The binder covers a surface of an acyl-CoA thioesterase from Burkholderiaceae made up of a strand edge, a neighbouring helix and nearby loops. It is an 89-residue minibinder that pairs its first strand with that edge and lays its second helix alongside. All structures and binding outcomes here are computed, not measured.

Target sequence: MNESSEIVVSDLPFTVRRTARWADCDPAGVVFAGRYTDYLLGAVMHFMRRIGYGTNGQAGRESGVGLPCKHMRLTFHASLYPEDVVDIRIEVGEIRTHTFDLIARACLLDGRLAFEGQFTPIAIRGDVRESTSIPAALCEALQPYRLAKEAA

Starting binder: GPKFTIEISQEIFPSPEERKEAMREARKKAREQYEDVIETADPEERREYRQMYKFYEKEQDRFAKLFSSYYPDDDDHVPGFIMKIDFSQ

Computed backbone of the complex, before any changes:
């Protein structure tokens, strides 16, 4: 079961489709609440890879900038059951000098909201382990994914 | 149904002692809030709150390992992850 339960299904809006597995569930057949964080992080990792800042990504290596987590928030709305499918949409919120927000909304295919979240990377120079300004190229790569109201 | 919010942030402390104290205080507040909501919850809500509280307690170390500090742990920088949970309705 390599990665078949989690695939990118749209680039704009950036969307990762995740199928809940029986292994994610407690004995009552409901996805453990803690697994939602794994679903969020998986979607974020796909997005990071898309913009060149995944593990060993070219843009990250060339710039010397890593994007570790400064802040994450996750709000749970509905239970998920085995074989439920959610689409996790990632959009870019505010872009600041050293940080930017990724906004996630995970909906079942019928439209119900399962969870929503925010993941805030901070730009770090690996060689000195200090925060740094978001590289201009990264800022440009983020623009297509901006939330409409945030872009206004 | 109950709405749960988890927040995790990396913070910088003046000392290891202040980091330890801040982590202890966050865990104390989470336990107090949990005890409050469980007291009036119906059986199904109680089960959900317990699962979330267990997740909160269990995942502290995992998130610390998963997210590297953006500052070195030295005399000038004492980083730590503060994890909070909100059982709001």
């Amino acid at each position: 079961m390599n990665e078949s339960s989690e695939i990118v299904v749209s680039d704009l809006p950036f969307t990762v489709r995740r199928t809940a597995r029986w292994a994610d569930c407690d004995p009552a057949g409901v996805v453990f609440a803690g697994r939602y964080t794994d679903y969020l992080l998986g979607a974020v990792m796909h997005f990071m890879r898309r913009i060149g800042y995944g593990t060993n990504g070219q843009a990250g290596r060339e710039s010397g900038v890593g994007l570790p987590c400064k802040h994450m928030r996750l709000t749970f709305h509905a239970s998920l059951y085995p074989e439920d499918v959610v689409d996790i949409r990632i959009e870019v919120g505010e872009i600041r000098t050293h940080t930017f927000d990724l906004i996630a909304r995970a909906c079942l295919l019928d439209g119900r909201l399962a969870f929503e979240g925010q993941f805030t990377p901070i730009a770090i120079r690996g060689d000195v382990r200090e925060s740094t300004s978001i590289p201009a190229a990264l800022c440009e790569a983020l623009q297509p994914y901006r939330l409409a109201k945030e872009a206004a | 149904g109950p709405k749960f919010t988890i927040e995790i942030s990396q913070e910088i402390f003046p000392s290891p002692e202040e980091r330890k104290e801040a982590m202890r205080e966050a865990r104390k507040k989470a336990r107090e809030q949990y005890e409050d909501v469980i007291e009036t919850a119906d059986p199904e809500e109680r089960r959900e709150y317990r699962q979330m509280y267990k997740f909160y307690e269990k995942e502290q170390d995992r998130f610390a390992k998963l997210f590297s500090s953006y500052y070195p742990d030295d005399d000038d920088h004492v980083p730590g992850f503060i994890m909070k949970i909100d059982f709001s309705q």

Each candidate adds mutations to the template, the best design so far, and is compared with it. Mutations are always in the binder.

## Candidate 1

Q: Binder Q10 pairs its backbone with target K70, while binder Y70 hydrogen-bonds to K70 and packs against target K70, I122 and I124. How should Q10V with Y70R rank against the template in predicted binding?

A: Below it. V10 keeps the backbone bonds, but R70 finds no steady partner, the pose shifts and binder R62 loses its salt bridge to target D38. Arginine may sit poorly beside a lysine, though either mutation could be responsible.

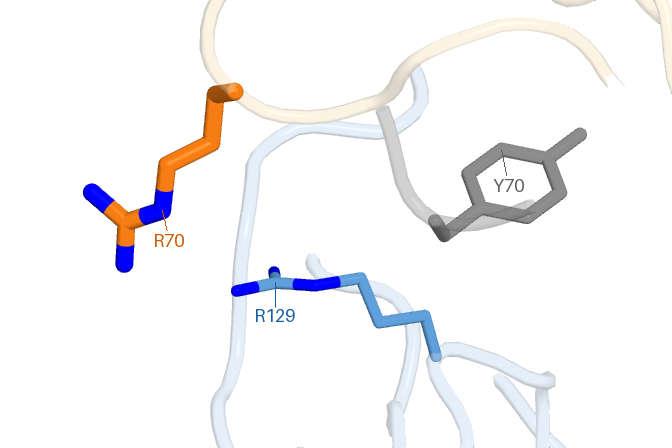
Y70R near target R129, with the old binder laid onto the new pose, the old side chain gray, the new one orange and target residues blue. Only one of the repeated predictions is pictured each time, with dashes for its possible hydrogen bonds; a bond that most other predictions lack is treated as absent in the text.

## Candidate 2

Q: Binder F4 pairs with and packs against target F76, E7 rests on target R73, and M52 touches target A33 and F76. Do F4Y, E7W and M52A make the modelled association less stable?

A: Yes, they do. W7 reaches target H71 as well as R73, but Y4 loses its backbone bond and A52 has no lasting contact. A thinner hydrophobic cover over target F76 is a plausible cause.

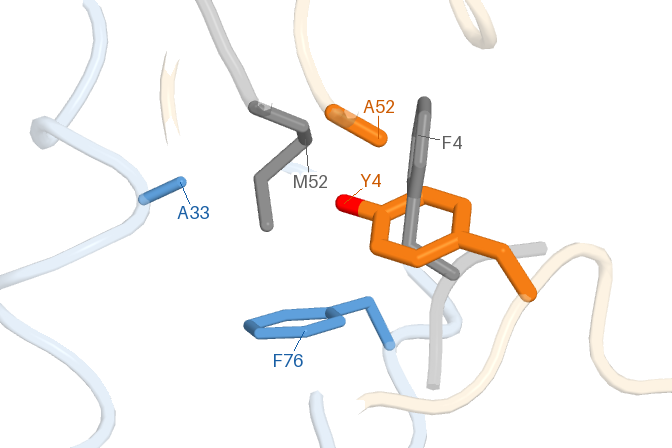
F4Y and M52A beside target A33 and F76.

## Candidate 3

Q: Binder Q51 hydrogen-bonds to target D26, and P72 lies against target R129. What happens to predicted binding if we go with Q51L and P72E?

A: It is roughly unchanged. L51 only grazes target D26 and F32, and E72 rests on R129 without forming a salt bridge. The lost hydrogen bond seems dispensable, and opposite charges evidently do not pair just by being close.

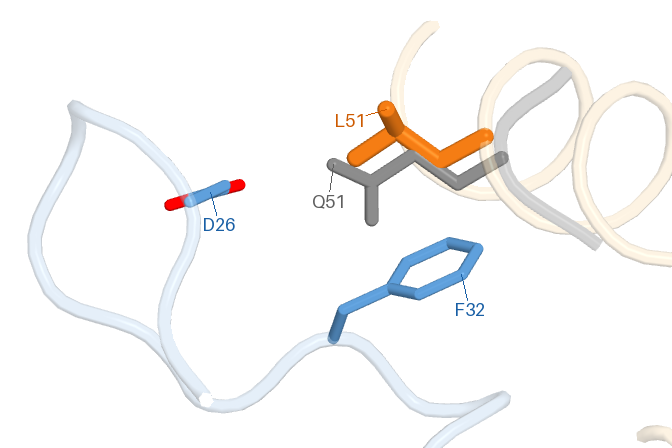
Q51L beside target D26 and F32.

## Candidate 4

Q: Binder I6 pairs with target L74 and packs against F76, while binder F55 covers target G34 and F67 touches target C69. What do I6Y, F55L and F67H do to predicted affinity?

A: They reduce it. Y6 keeps the old contacts and L55 adds target A33, but H67 leaves C69 and binder Y70 lets go of target K70. The bulky tyrosine or the more polar histidine may be unsettling the fit.

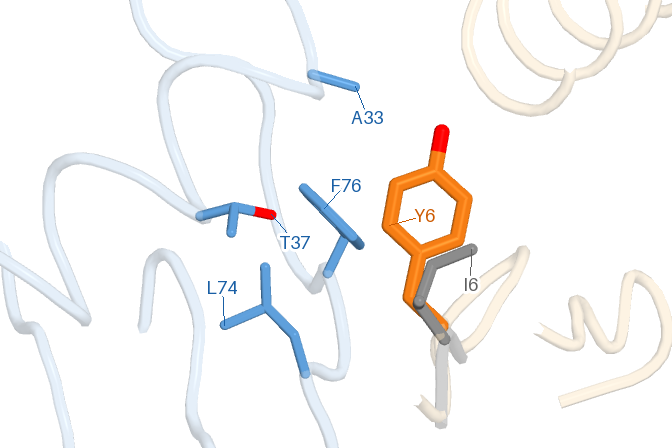
I6Y among target A33, T37, L74 and F76.

## Candidate 5

Q: Binder I6 and I8 pair with target L74 and M72 and pack against target F76 and M72, respectively. Binder F67 meets target C69. Where should I6M, I8T and F67Y rank in computed binding?

A: Below the template. The backbone pairing at 6 and 8 survives, but both side chains lose their packing and Y67 hardly reaches C69. A new salt bridge from binder D74 to target R129 does not make up the difference. Strand pairing probably needs hydrophobic support.

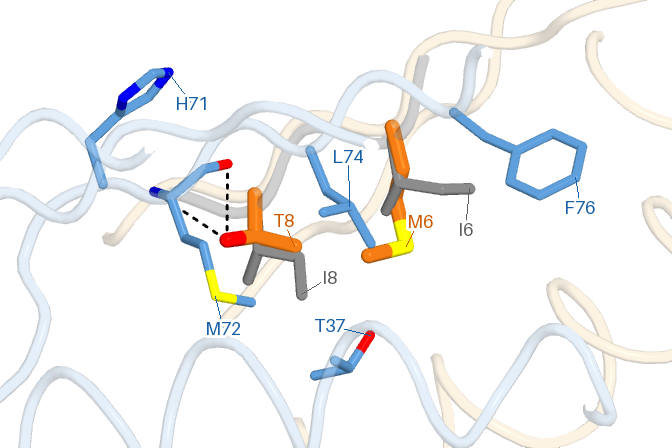
I6M and I8T with target T37, H71, M72, L74 and F76.

## Candidate 6

Q: Binder I6 sits against target L74 and F76, E7 against target R73, and F63 against target T37. Do I6Q, E7K and F63R destabilize the predicted association?

A: Yes, severely. No reliable pose emerges, so there are no contacts to read. Two hydrophobic residues turn polar and a lysine is placed by target R73, any of which could contribute.

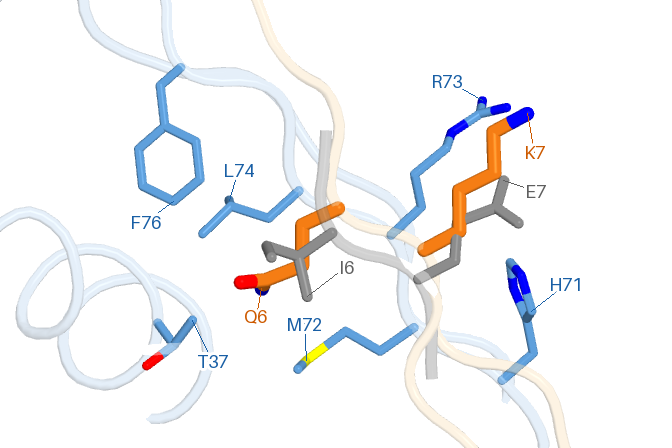
I6Q and E7K laid onto the earlier design's pose, with target T37, H71, M72, R73, L74 and F76.

## Candidate 7

Q: Binder E7, F63 and P72 rest on target R73, T37 and R129, respectively. What happens to modelled binding with E7T, F63Q and P72Q?

A: It gets weaker. T7 moves to target H71, neither glutamine holds a contact, and binder Y70 loses target K70 and I122. Position 63 may need a nonpolar side chain, though it is not changed alone.

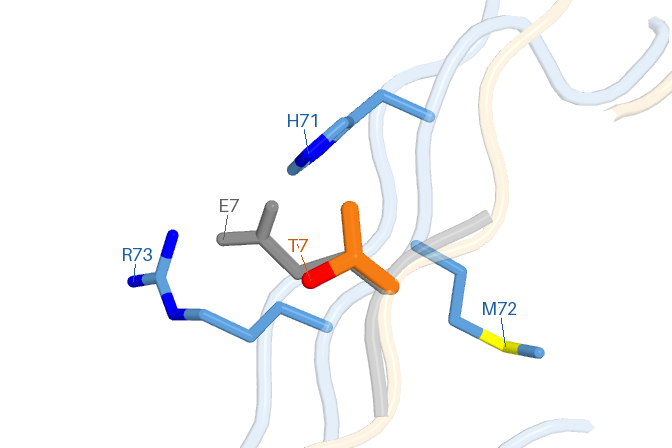
E7T beside target H71, M72 and R73.

## Candidate 8

Q: Binder R47 forms a salt bridge with target D26. What does R47Q do to expected affinity?

A: It leaves it about the same. Q47 has no steady partner, and binder Q51 also loses its bond to D26, while binder Y71 picks up target P68. Polar contacts with this target loop appear to add little, perhaps because water serves it just as well.

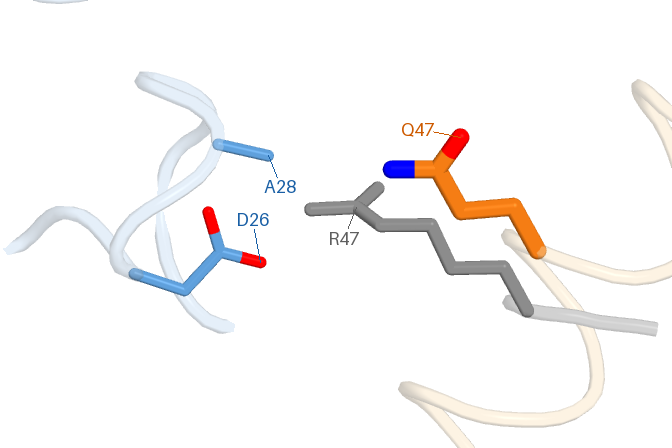
R47Q near target D26 and A28.

## Candidate 9

Q: Binder I6 pairs with target L74 and packs against F76, and binder F55 lies over target G34. How should I6L with F55A rank in predicted binding?

A: Above the template, which it replaces. L6 keeps the backbone bond, and A55 settles against target F32 and A33. Binder K58, E59 and Q10 gain packing on target F32, G34 and K70, respectively, although binder F67 and Y70 lose their hold on target C69 and K70. Removing the large ring may let the helix sit closer, but the two mutations share the credit.

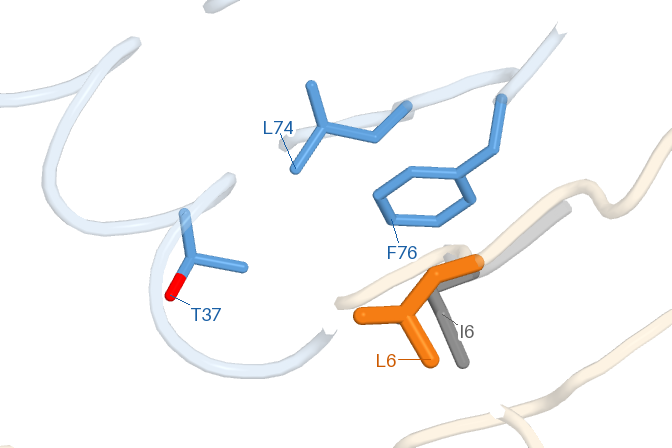
I6L with target T37, L74 and F76.

## Candidate 10

Q: Binder L6 pairs with target L74, and in this template binder D74 forms a salt bridge with target R129. Do L6E and D74E make the computed association less stable?

A: Yes, much less. E6 retains the backbone bond, but E74 only brushes R129, and the packing gained by binder Q10, K58 and E59 disappears. A charge beside hydrophobic target L74 and F76 is probably costly, and the broken salt bridge may add to that.

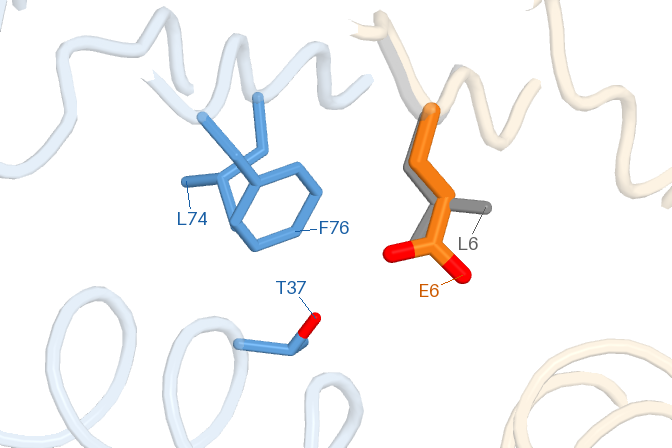
L6E with target T37, L74 and F76.

## Candidate 11

Q: Binder R62 hydrogen-bonds to target T37 and forms a salt bridge with target D38. What happens to predicted binding if we go with R62Y?

A: It weakens. Y62 hydrogen-bonds to D38, but the charge pairing and the bond to T37 are gone, and binder A55 and K58 leave target F32. A neutral ring seems unable to serve both partners.

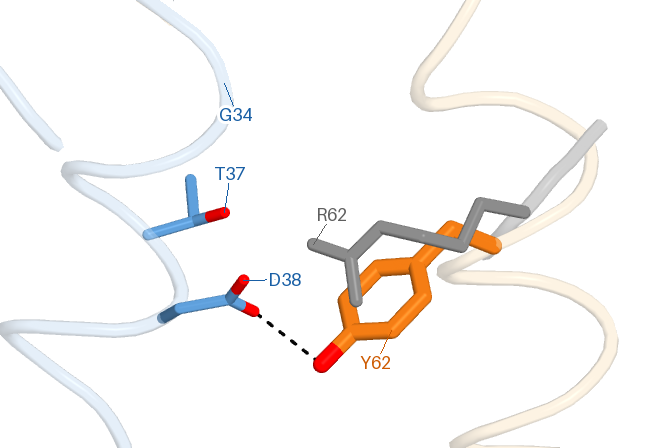
R62Y beside target G34, T37 and D38.

## Candidate 12

Q: Binder I8 pairs with and packs against target M72, while binder D42 and Q60 have no steady target contact. What do I8L, D42T and Q60A do to modelled affinity?

A: They raise it, and all three enter the template. L8 keeps the same contacts, T42 and A60 stay clear of the target, and binder F63 now packs against target L41. Leucine's shape may let strand and helix fit together better, but the other two mutations could act indirectly.

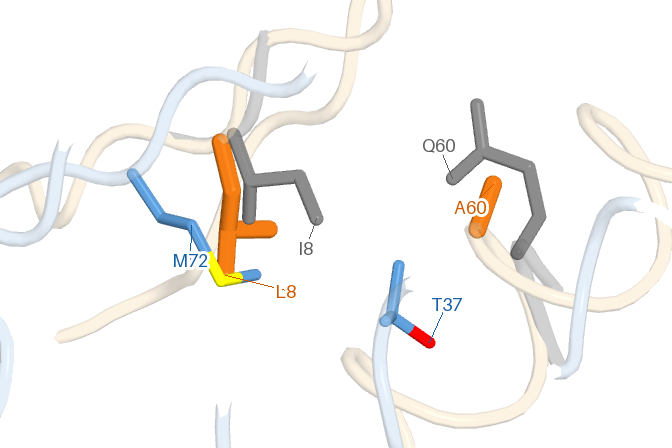
I8L and Q60A with target T37 and M72.

## Candidate 13

Q: Binder F4 pairs with and packs against target F76, and binder D73 has no lasting contact. Where should F4M with D73P rank in predicted binding?

A: Level with the template, which stays. M4 preserves both interactions and P73 makes none. Position 4 apparently does not require an aromatic ring.

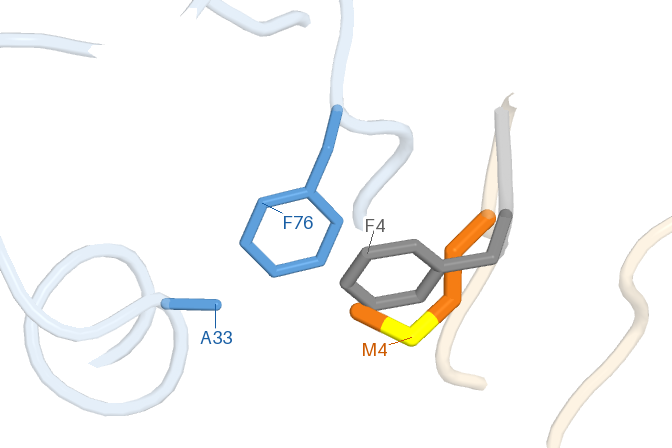
F4M beside target A33 and F76.

## Candidate 14

Q: Binder Q10 makes backbone hydrogen bonds with target K70 and now packs against it too. Does Q10T make the modelled association less stable?

A: Yes. T10 keeps those bonds and adds one to the backbone of target C69, but no longer packs against K70. A short, branched side chain may suit this spot less well than glutamine, which would also fit the earlier valine.

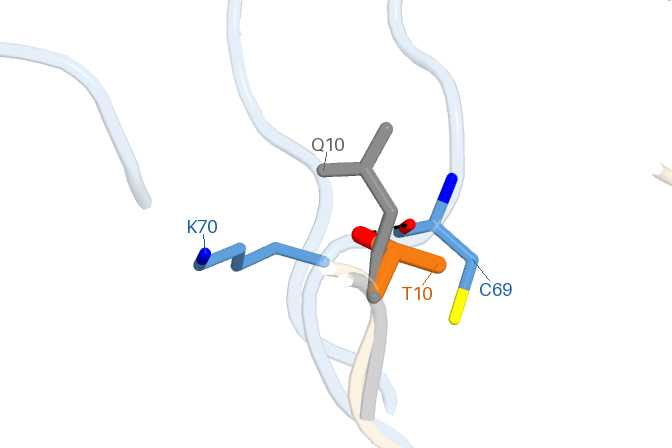
Q10T beside target C69 and K70.

## Candidate 15

Q: Binder R62 engages both target T37 and D38. What happens to computed binding with R62K?

A: It gets weaker. K62 keeps the salt bridge to D38 but, like tyrosine, misses T37. Charge alone seems insufficient: arginine's broad guanidinium group can donate hydrogen bonds to both neighbours at once.

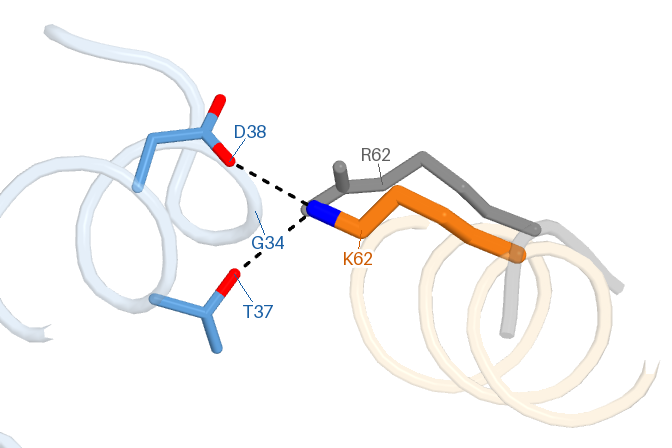
R62K beside target G34, T37 and D38.

## Candidate 16

Q: Binder F4 pairs with and packs against target F76, K54 grazes target F32, and binder H77 has no steady contact. What do F4M, K54Q and H77R do to predicted affinity?

A: They leave it about where it is, and the template stays. Each new residue behaves like the old one. Binder Q10 gains a bond to the backbone of target C69 while F63 loses target L41, changes that may offset each other.

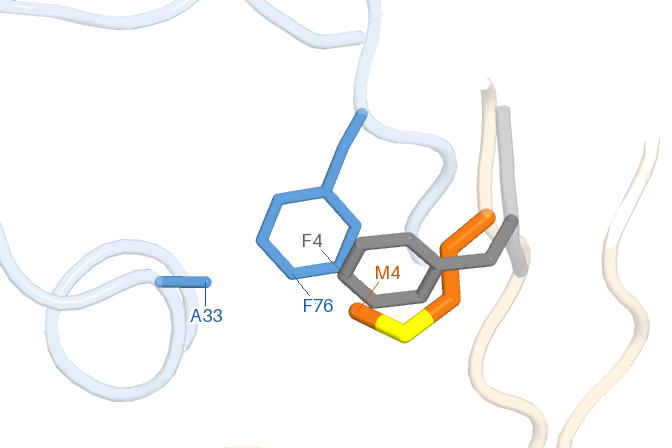
F4M with target A33 and F76 in this candidate.

## Candidate 17

Q: Binder P79, on the second strand, has no steady target contact. How should P79D rank against the template in predicted binding?

A: Above it, and it becomes the template. D79 forms a salt bridge with target R129, and binder Y71 packs against the same arginine. The mutation stands alone, so the gain is its own, probably through a well-placed negative charge.

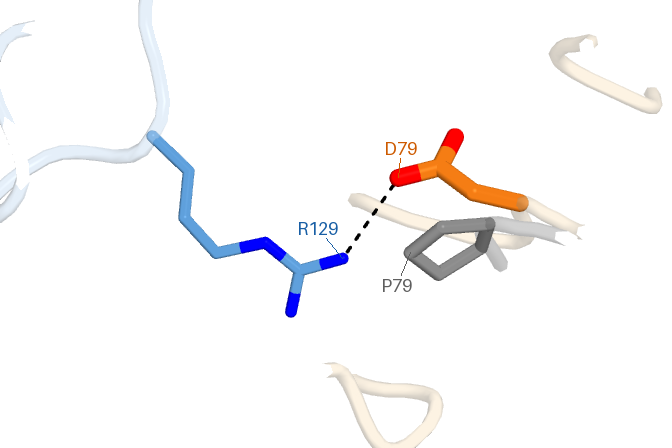
P79D beside target R129.

## What the target wants

The best design is candidate 17, which carries I6L, I8L, D42T, F55A, Q60A and P79D and is predicted to bind far better than the start.

Final binder: GPKFTLELSQEIFPSPEERKEAMREARKKAREQYEDVIETATPEERREYRQMYKAYEKEADRFAKLFSSYYPDDDDHVDGFIMKIDFSQ

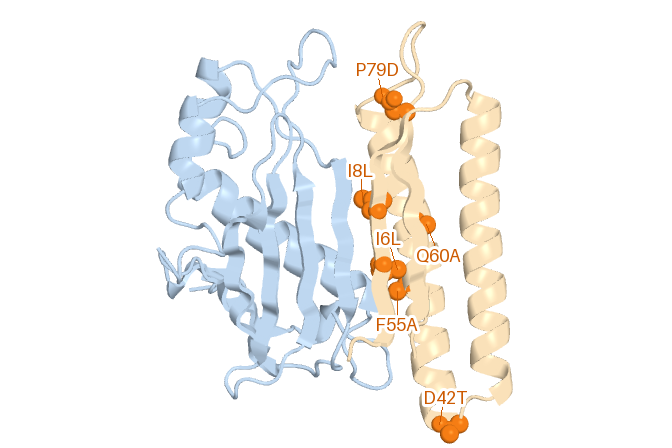
The whole final complex, with the target pale blue, the binder pale orange and side chains that differ from the start as orange spheres.

The predictions favor a binder strand whose positions 4, 6, 8 and 10 pair with target F76, L74, M72 and K70. They favor phenylalanine or methionine at 4, leucine at 6 and 8, and glutamine at 10. Polar or charged residues at 6 and 8 appear only in poorer candidates, though always alongside other mutations.

On the binder helix, the favored pattern is a small residue at 55 against target F32 and A33, hydrophobic M52 and F63 against target F76 and L41, and arginine at 62 spanning target T37 and D38. Contacts with target D26 seem optional. Target R129 is best met by aspartates at binder 74 and 79, with binder Y71 packed alongside.

The predictions argue against putting a charge at 6, shortening 10 to threonine, making 63 polar or replacing R62, even with lysine.